Q: The target is a Ricin B lectin domain-containing protein from Morchella, and the binder is an 82-residue minibinder.
Target sequence: MSAPAGTARIIQGEGNFLTQFNDNAVVGLGQEREWKIRPAHTNNGDAIVITLKDDNSEEKCLTLDSNSDSDVINILVRPLESPPRPEQMWTIEDAIMQPRFPPIVHGRLQSLAKPGMSATIGGAVPLPRIFMNVAAVPHDDGDMDRFRWRMDYMSMSD
Starting binder sequence, the first parent sequence: MREVLGRKVENREDIVKVAKEILSNYMVEGEVKSIKISYEGNLKKAVIIMETTYGTVLEFTFIIDENDKILKPKVKKLKEGQ

The two are predicted to dock like this:
């Protein structure tokens, strides 16, 4: 399923909003952040680029840290490359869209660089207490709530 | 909303129909509260305010070219419903 283009809040659990602290993707309770969702324009897919909605000319995006050999791979917020690298392209696996407008999309986030590795709360980068790390870890179908994100769209545009 | 790019809209009724079609693609119903059409150079700009049956208020913006075709459909949420 191809995610709609637009802006969305990206949430795990009850009010853990995906956001940025320094160069890291983190979640913060009540720390709302709008992300711009757009197609990645790949040959084979419904991949998206997930960028910060910001006030300047530099666009940054969710980027898997591919330099790690670990089963826990940090997710960073880095300048968007042109064209995007696989580490900056994501799919929404097992996506479900609620009948709302603008839509609410549930699913698991996986980078094209590491299929089978799903984003979740995890990792060990030191952070202020209001934030928790976000990392990609091996997906486990036995714990679906751990990996499920909710994308609450605020606007849509092509 | 790519499905409405290039759609021909010749009058207010056509514009409202497209906005309602967008909602129906998401199984949503709504009521038009206002519509304003203005001109920006050779282009028309339609701004439609709609309220869904669950109280969400939406602003649709269509940029319409010289051939009465939608170039840039946009929607944003003005007020969250239930």
């Amino acid at each position: 399923m191809s995610a709609p283009a637009g802006t969305a809040r990206i949430i795990q659990g009850e009010g853990n909003f995906l956001t940025q602290f320094n160069d890291n993707a983190v979640v913060g309770l009540g720390q709302e952040r709008e992300w711009k969702i757009r197609p990645a324009h790949t040959n084979n897919g419904d991949a998206i680029v997930i960028t910060l909605k910001d006030d300047n000319s530099e666009e940054k995006c969710l980027t898997l840290d591919s330099n790690s050999d670990s089963d826990v791979i940090n997710i960073l917020v880095r300048p968007l490359e042109s064209p995007p690298r696989p580490e900056q392209m994501w799919t929404i696996e097992d996506a479900i869209m609620q009948p709302r407008f603008p839509p609410i999309v549930h699913g698991r986030l996986q980078s094209l660089a590491k299929p089978g590795m799903s984003a979740t709360i995890g990792g060990a980068v030191p952070l202020p207490r209001i934030f928790m790390n976000v990392a990609a870890v091996p997906h486990d179908d036995g714990d679906m709530d751990r990996f499920r994100w909710r994308m609450d769209y605020m606007s849509m545009s092509d | 909303m790519r499905e409405v790019l290039g759609r021909k809209v010749e009058n207010r009724e056509d514009i409202v129909k497209v906005a309602k079609e967008i909602l129906s693609n998401y199984m949503v119903e709504g009521e038009v509260k206002s519509i304003k059409i203005s001109y920006e150079g050779n282009l028309k700009k339609a701004v439609i305010i709609m309220e869904t049956t669950y109280g969400t208020v939406l602003e649709f913006t269509f940029i319409i070219d010289e051939n009465d075709k939608i170039l840039k459909p946009k929607v944003k949420k003005l007020k969250e419903g239930q």
Structures and effects on binding alike are computed, not measured: each effect is a call based on how a structure prediction model scored the interface. Take the variant with two substitutions in the binder's terminal loops, M1K and Q82F. How does it compare with the parent sequence?

A: It is predicted to diminish binding by a large margin, so the parent sequence stays as it is. In the parent, the binder's M1 packs against the target's M156, while Q82 only grazes R100. In the variant, neither new side chain is placed with confidence, so there are no contacts to interpret. Lysine does swap a greasy side chain for a charged one beside a methionine, but the pair cannot show which substitution does the harm.

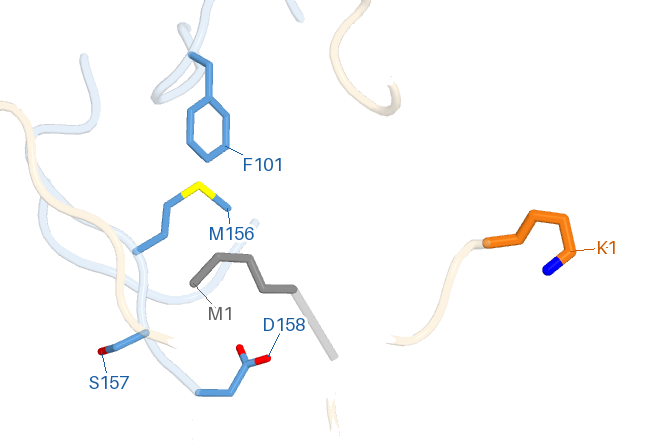
M1K laid onto the earlier design's pose, near the target's F101, M156, S157 and D158; old side chain gray, new one orange, target residues blue. Throughout, dashed lines are the polar contacts of just the one model drawn; the text goes by what most predictions agree on, which may be fewer bonds.

Q: Next is L58T, on the binder's third strand. What does swapping leucine for threonine do?

A: It scores above the parent sequence, a plain predicted gain, and T58 is carried forward. The contacts do not explain why. Threonine still packs on the target's F101 and P102, as leucine did, although it is smaller and more polar. Elsewhere, the binder's R2 stops packing on D158 and V75 stops packing on M156, which would not by themselves suggest an improvement.

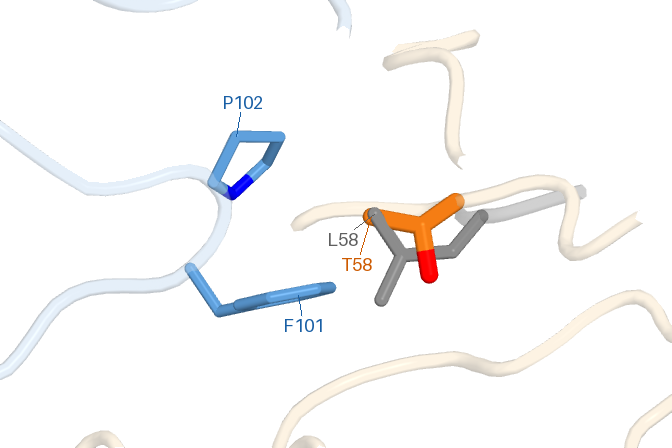
L58T beside the target's F101 and P102.

Q: With T58 in place, what about M1R, back at the start of the chain?

A: This variant is expected to be a weaker binder, and it is not kept. The parent's M1 packs on the target's M156; R1 loses that contact and makes only a glancing one with D158. The likely reason is polarity: a charged arginine is a poorer partner for a methionine than another methionine is.

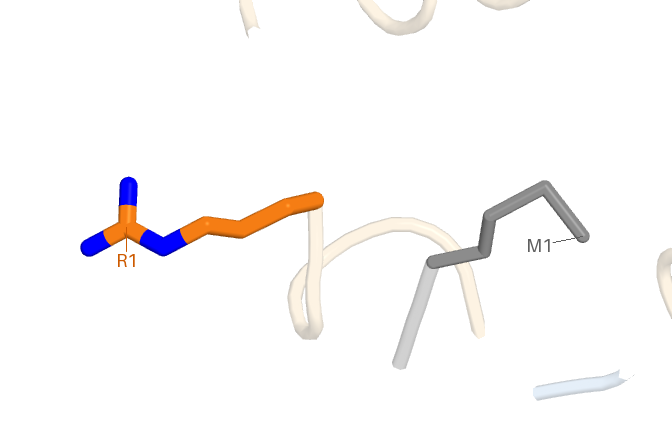
M1R with the old binder laid onto the new pose; no target residue is close enough to be drawn.

Q: K72R keeps the positive charge on the binder's fourth strand. Does the change of side chain matter?

A: The variant scores level with the parent sequence, which is retained. Neither K72 nor R72 holds a steady contact with the target here, so a substitution that also preserves charge has little to alter.

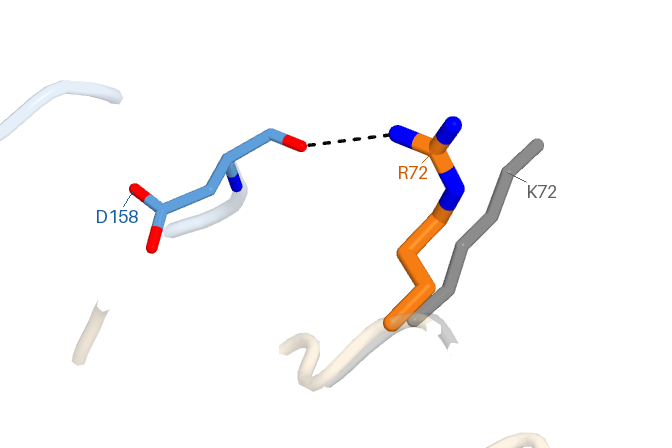
K72R, with the target's D158 drawn.

Q: And L23V, which shortens a side chain on the binder's first helix?

A: It is predicted to bind more weakly, so L23 stays. Both leucine and valine pack on the target's F101, but valine is smaller and probably fills the space less well. There are side effects too. The binder's V28 newly packs on P99, and the backbone of Q82 gains a hydrogen bond to R100, yet the side chain of Y54 loses its hydrogen bond to the backbone of F101.

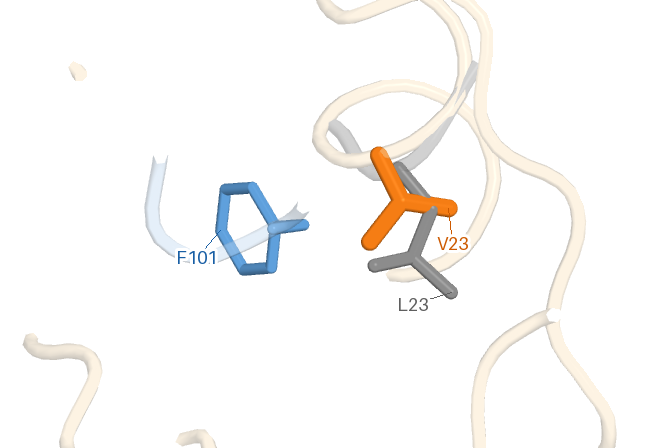
L23V against the target's F101.

Q: V28I goes the other way, adding bulk in the loop after that helix. What follows?

A: A large predicted loss; V28 stays. I28 keeps the valine's packing on the target's R100 and F101 and adds P99, so its own contacts look richer. But the binder's Y54 again loses its hydrogen bond to the backbone of F101. The extra size may disturb that neighboring arrangement. The variant also removes a close approach between two positive charges, the binder's K77 and the target's R9, without any visible benefit to the score.

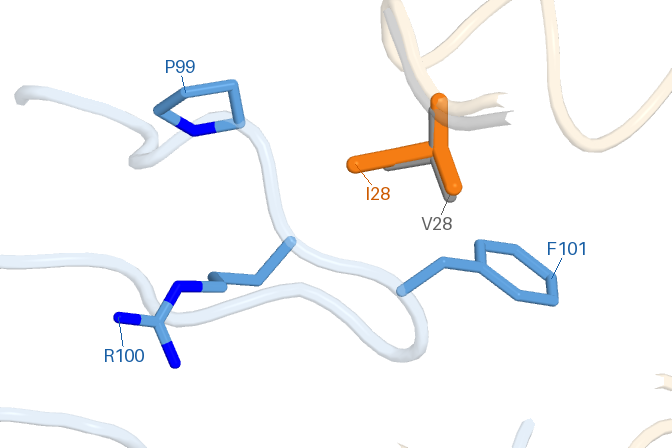
V28I near the target's P99, R100 and F101.

Q: Consider R2Q together with Y26I: one substitution in the first loop, one on the first helix.

A: The pair is predicted to diminish binding severely, and neither substitution is carried forward. In the parent sequence, R2 makes a backbone hydrogen bond to the target's D158, and Y26 packs on M97, F101, P103 and M156. Neither Q2 nor I26 is confidently placed. Isoleucine lacks tyrosine's aromatic ring, which may matter at such a broad contact, but the two effects cannot be separated here.

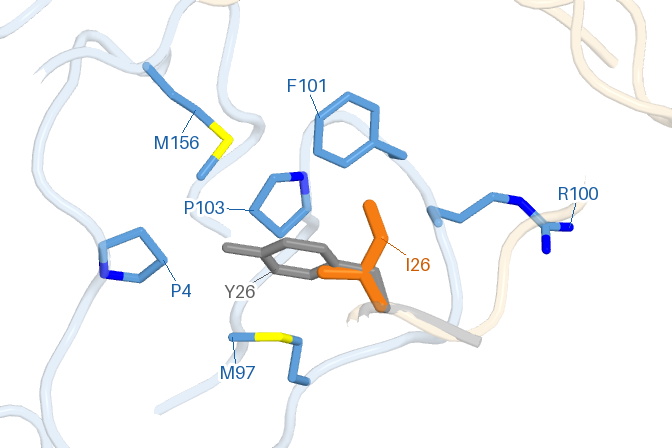
Y26I laid onto the earlier design's pose, near the target's P4, M97, R100, F101, P103 and M156.

Q: What does P73A do on the fourth strand?

A: It is predicted to boost binding by a large margin, and A73 joins the parent sequence. P73 only brushes the target's M156, S157 and D158. A73 forms a backbone-to-backbone hydrogen bond with D158, plus a further hydrogen bond from its backbone to that residue. A probable reason is that proline lacks the backbone N–H that alanine has, which limits its hydrogen bonding. Nearby, the binder's M1 now also packs on S157 and D158, and R2 packs on D158.

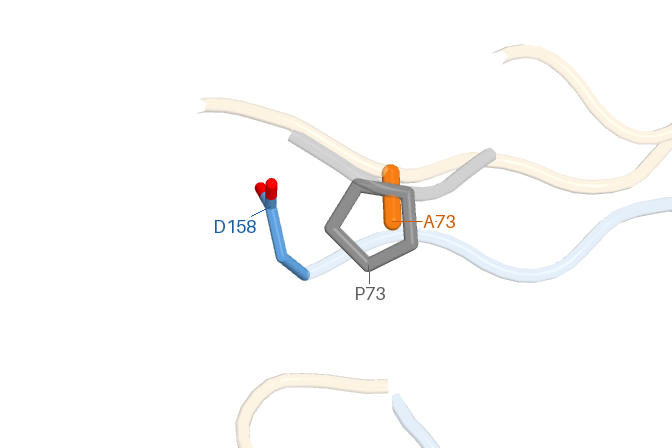
P73A next to the target's D158.

Q: Now K72R returns, this time paired with K74H, on either side of A73. Where does that variant land?

A: It scores above the parent sequence, a plain predicted gain, and both substitutions are kept. K72 had only a slight contact with the target's D158; R72 packs on it and forms a salt bridge, joining opposite charges. K74 merely grazed M156 and S157, whereas H74 packs on S157. K72R made no difference when P73 was present, so its setting may matter, but this pair does not reveal how much each substitution contributes.

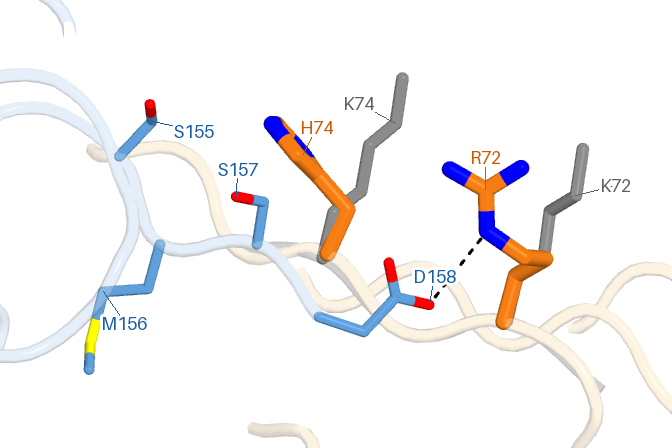
K74H and K72R near the target's S155, M156, S157 and D158.

Q: Y26E and Q82E each introduce a negative charge, one on the helix and one at the chain's end. What happens?

A: The variant is expected to be a much weaker binder, and the parent sequence is unchanged. Y26 packs on the target's M97, F101, P103 and M156; E26 keeps only F101. Residue 82 grazes R100 before and after. The lost contacts point towards position 26, where a charged side chain probably suits these largely nonpolar neighbors poorly, though the pair leaves the division of blame open.

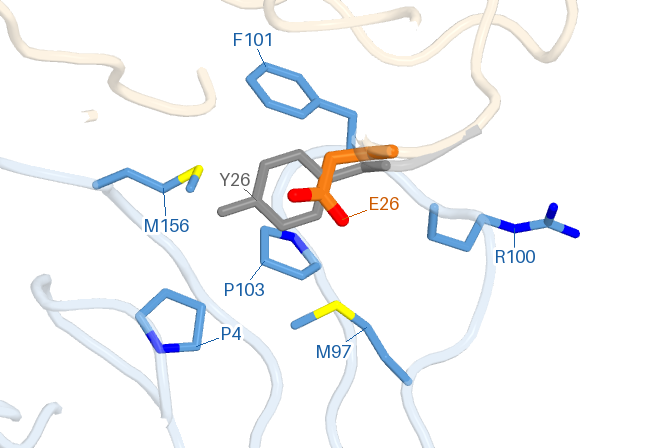
Y26E among the target's P4, M97, R100, F101, P103 and M156.

Q: A73K puts a positive charge close to the target's D158. Is that useful?

A: Not according to the prediction: the variant scores far below the parent sequence, and A73 remains. K73 does gain a salt bridge with D158 and keeps a backbone hydrogen bond to it. It loses the backbone-to-backbone hydrogen bond, however, and the binder's M1 stops packing on M156, S157 and D158. Lysine's greater size may be what upsets this tight spot.

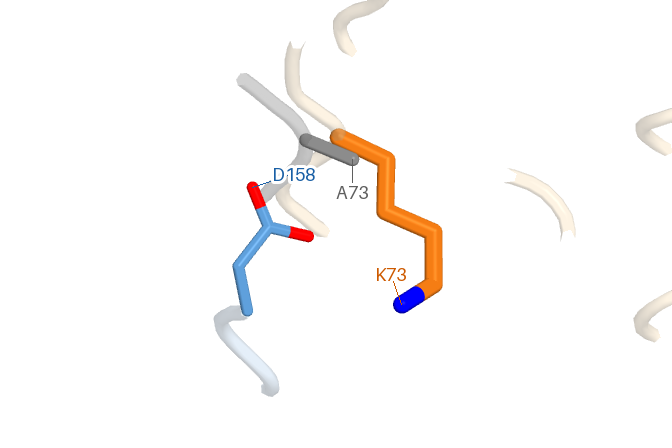
A73K beside the target's D158.

Q: M1K appears again, now with V75M on the fourth strand. Does the combination change the picture?

A: It brings a large predicted loss, and neither substitution is adopted. M1 packs on the target's M156, S157 and D158, but K1 has no steady contact. M75 keeps V75's packing on F101 and its backbone-to-backbone hydrogen bond with M156, and adds side-chain packing on M156. Elsewhere, the binder's R2 and R72 stop packing on D158, and T58 stops packing on P102. The visible losses center on position 1, yet a share for V75M cannot be excluded.

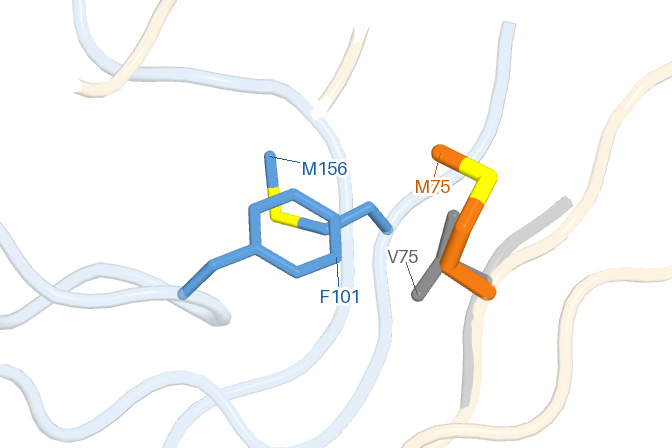
V75M near the target's F101 and M156.

Q: L5I and K76R are both conservative. Do they move the prediction?

A: Hardly: the variant is predicted to bind about as well as the parent sequence, which stays in place. I5 packs on the target's D158 just as L5 does, and R76 touches M154 and S155 as lightly as K76. Similar size in one case and the same charge in the other fit that result. R72 no longer packs on D158, with no clear effect on the overall score.

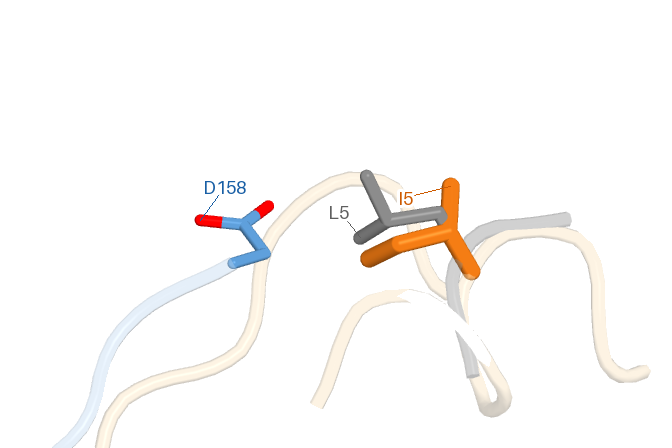
L5I beside the target's D158.

Q: Y54E with H74K changes a loop tyrosine and a strand histidine. How does it fare?

A: It is predicted to bind more weakly, and the parent sequence keeps Y54 and H74. Y54 packs on the target's R100, and its side chain hydrogen-bonds to the backbone of F101. E54 offers a salt bridge with R100 instead. K74 only skims M156 and S157, where H74 packs on S157. The binder's K77 gains a salt bridge with D152, while T58 loses its packing on P102. New charge pairs evidently do not make up for the losses, but the two substitutions remain entangled.

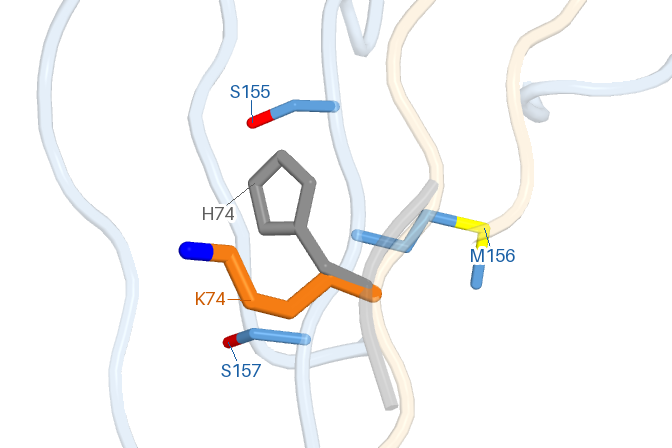
H74K near the target's S155, M156 and S157.

Q: Y26L tests position 26 alone, with a side chain that is nonpolar but not aromatic. What is the result?

A: A plain predicted loss, so Y26 stays. L26 still packs on all four of tyrosine's partners, the target's M97, F101, P103 and M156. The only listed contact to disappear is the binder's T58 packing on P102. Leucine is smaller and has no aromatic ring, so it probably covers this surface less fully even while touching the same residues.

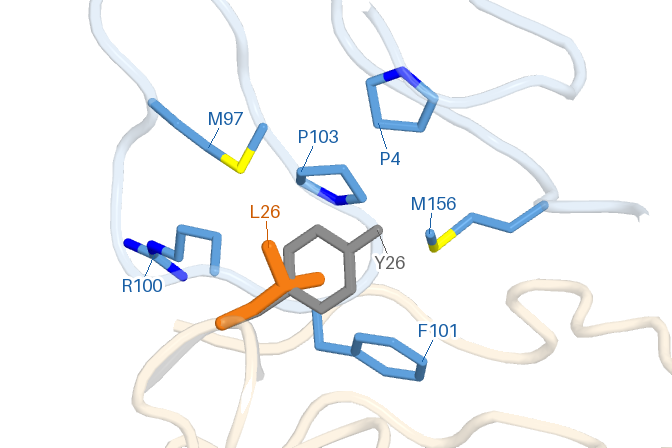
Y26L among the target's P4, M97, R100, F101, P103 and M156.

Q: What about R2K with H74S?

A: The variant scores on a par with the parent sequence, which is left unaltered. K2 packs on the target's D158 as R2 does, preserving the positive charge, and S74 packs on S157 as H74 does. The binder's V75 also gains packing on M156. With these local contacts maintained, a similar score is unsurprising.

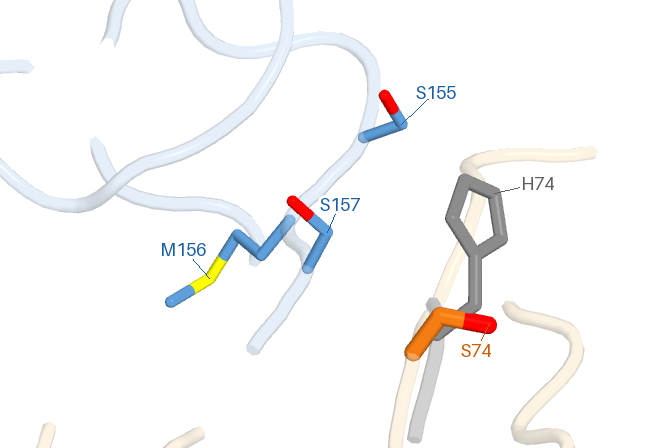
H74S near the target's S155, M156 and S157.

Q: V28Q makes the loop position polar. Does the target accept it?

A: The variant is expected to be a weaker binder, and V28 stays. Q28 gives up packing on the target's R100 and F101 for a side-chain hydrogen bond to the backbone of P99. The binder's Y54 loses both its packing on R100 and its hydrogen bond to the backbone of F101, and T58 loses P102. One new polar contact probably cannot offset the lost nonpolar packing.

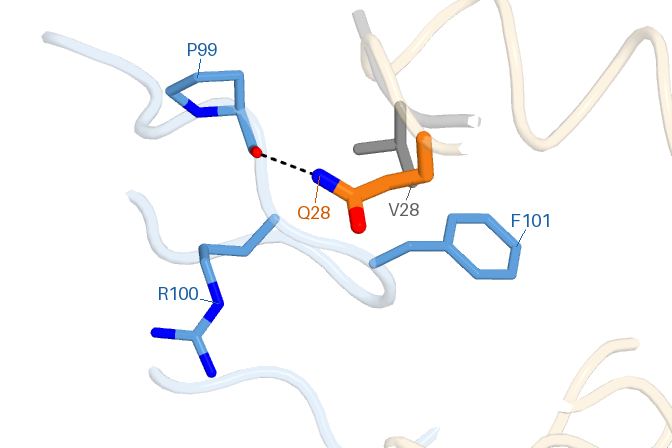
V28Q near the target's P99, R100 and F101.

Q: L23W and R72D enlarge one side chain and reverse the charge of another. What does the model make of them?

A: It predicts a severe loss of binding, and both are dropped. L23 packs on the target's F101, and R72 packs on D158 with a salt bridge. Neither replacement is confidently placed. An aspartate at position 72 would set negative charge against negative D158, a plausible problem, but the size change at 23 could contribute as well.

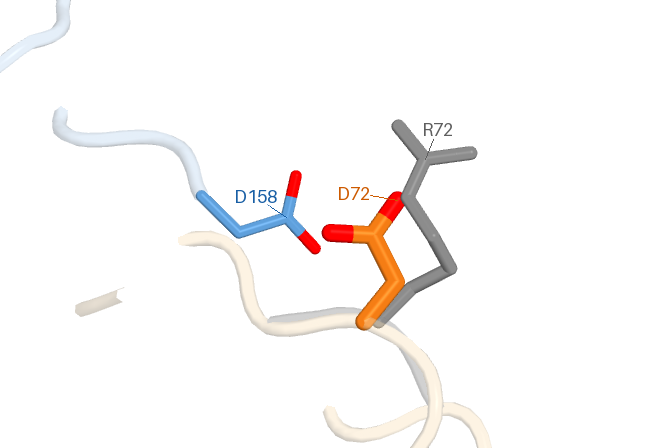
R72D laid onto the earlier design's pose, near the target's D158.

Q: And L5D, in the first loop?

A: It scores far below the parent sequence, so L5 is retained. L5 packs on the target's D158, whereas D5 places a like charge close to it, which probably causes repulsion. The binder's M1 gains a backbone hydrogen bond to D158 but loses its packing on S157 and D158, and R2 loses its packing on D158 too.

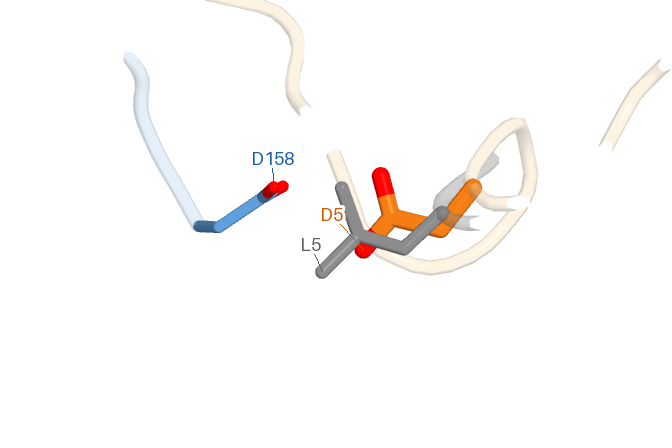
L5D beside the target's D158.

Q: Which sequence is the overall best, then?

A: The best is the parent sequence carrying L58T, P73A, K72R and K74H. It is predicted to bind far more tightly than the starting design, with a confidently modelled interface.
Final binder sequence: MREVLGRKVENREDIVKVAKEILSNYMVEGEVKSIKISYEGNLKKAVIIMETTYGTVTEFTFIIDENDKILRAHVKKLKEGQ

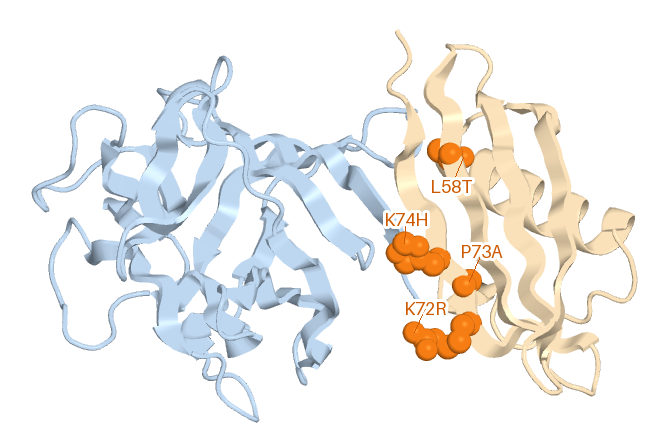
The whole final complex, target pale blue and binder pale orange, with side chains that differ from the start as orange spheres.

Q: What does this target want from a binder?

A: The predictions favor two linked features: a nonpolar cover over F101 and its neighbors, and a strand paired with the target's M154–D158 stretch.

For the first, the binder's I22, L23, Y26, V28, T58, F60 and V75 all pack on F101. Position 26 favors a large aromatic side chain: leucine alone scores lower, and the pairs containing isoleucine or glutamate fare much worse. Leucine suits 23 better than valine. Position 28 favors valine's modest size and nonpolar character over isoleucine or glutamine. Y54 deserves protection, since its hydrogen bond to the backbone of F101 disappears in all three of those single variants at 23 and 28. Threonine is favored at 58, for reasons the contacts leave unclear.

For the second, A73, V75 and K77 supply backbone hydrogen bonds to D158, M156 and M154. Position 73 wants a small residue that is not proline; lysine is predicted to be costly despite its salt bridge. Next to it, arginine at 72 can pair with D158, while histidine or serine at 74 can pack on S157, though these substitutions were never isolated in the final setting. M1 should stay nonpolar: arginine alone scores lower, and both pairs containing lysine fall far below. Around D158, keep position 5 nonpolar and position 2 positive, and avoid adding negative charge. Above all, a new salt bridge or hydrogen bond is not expected to help if it costs the packing or strand pairing already there.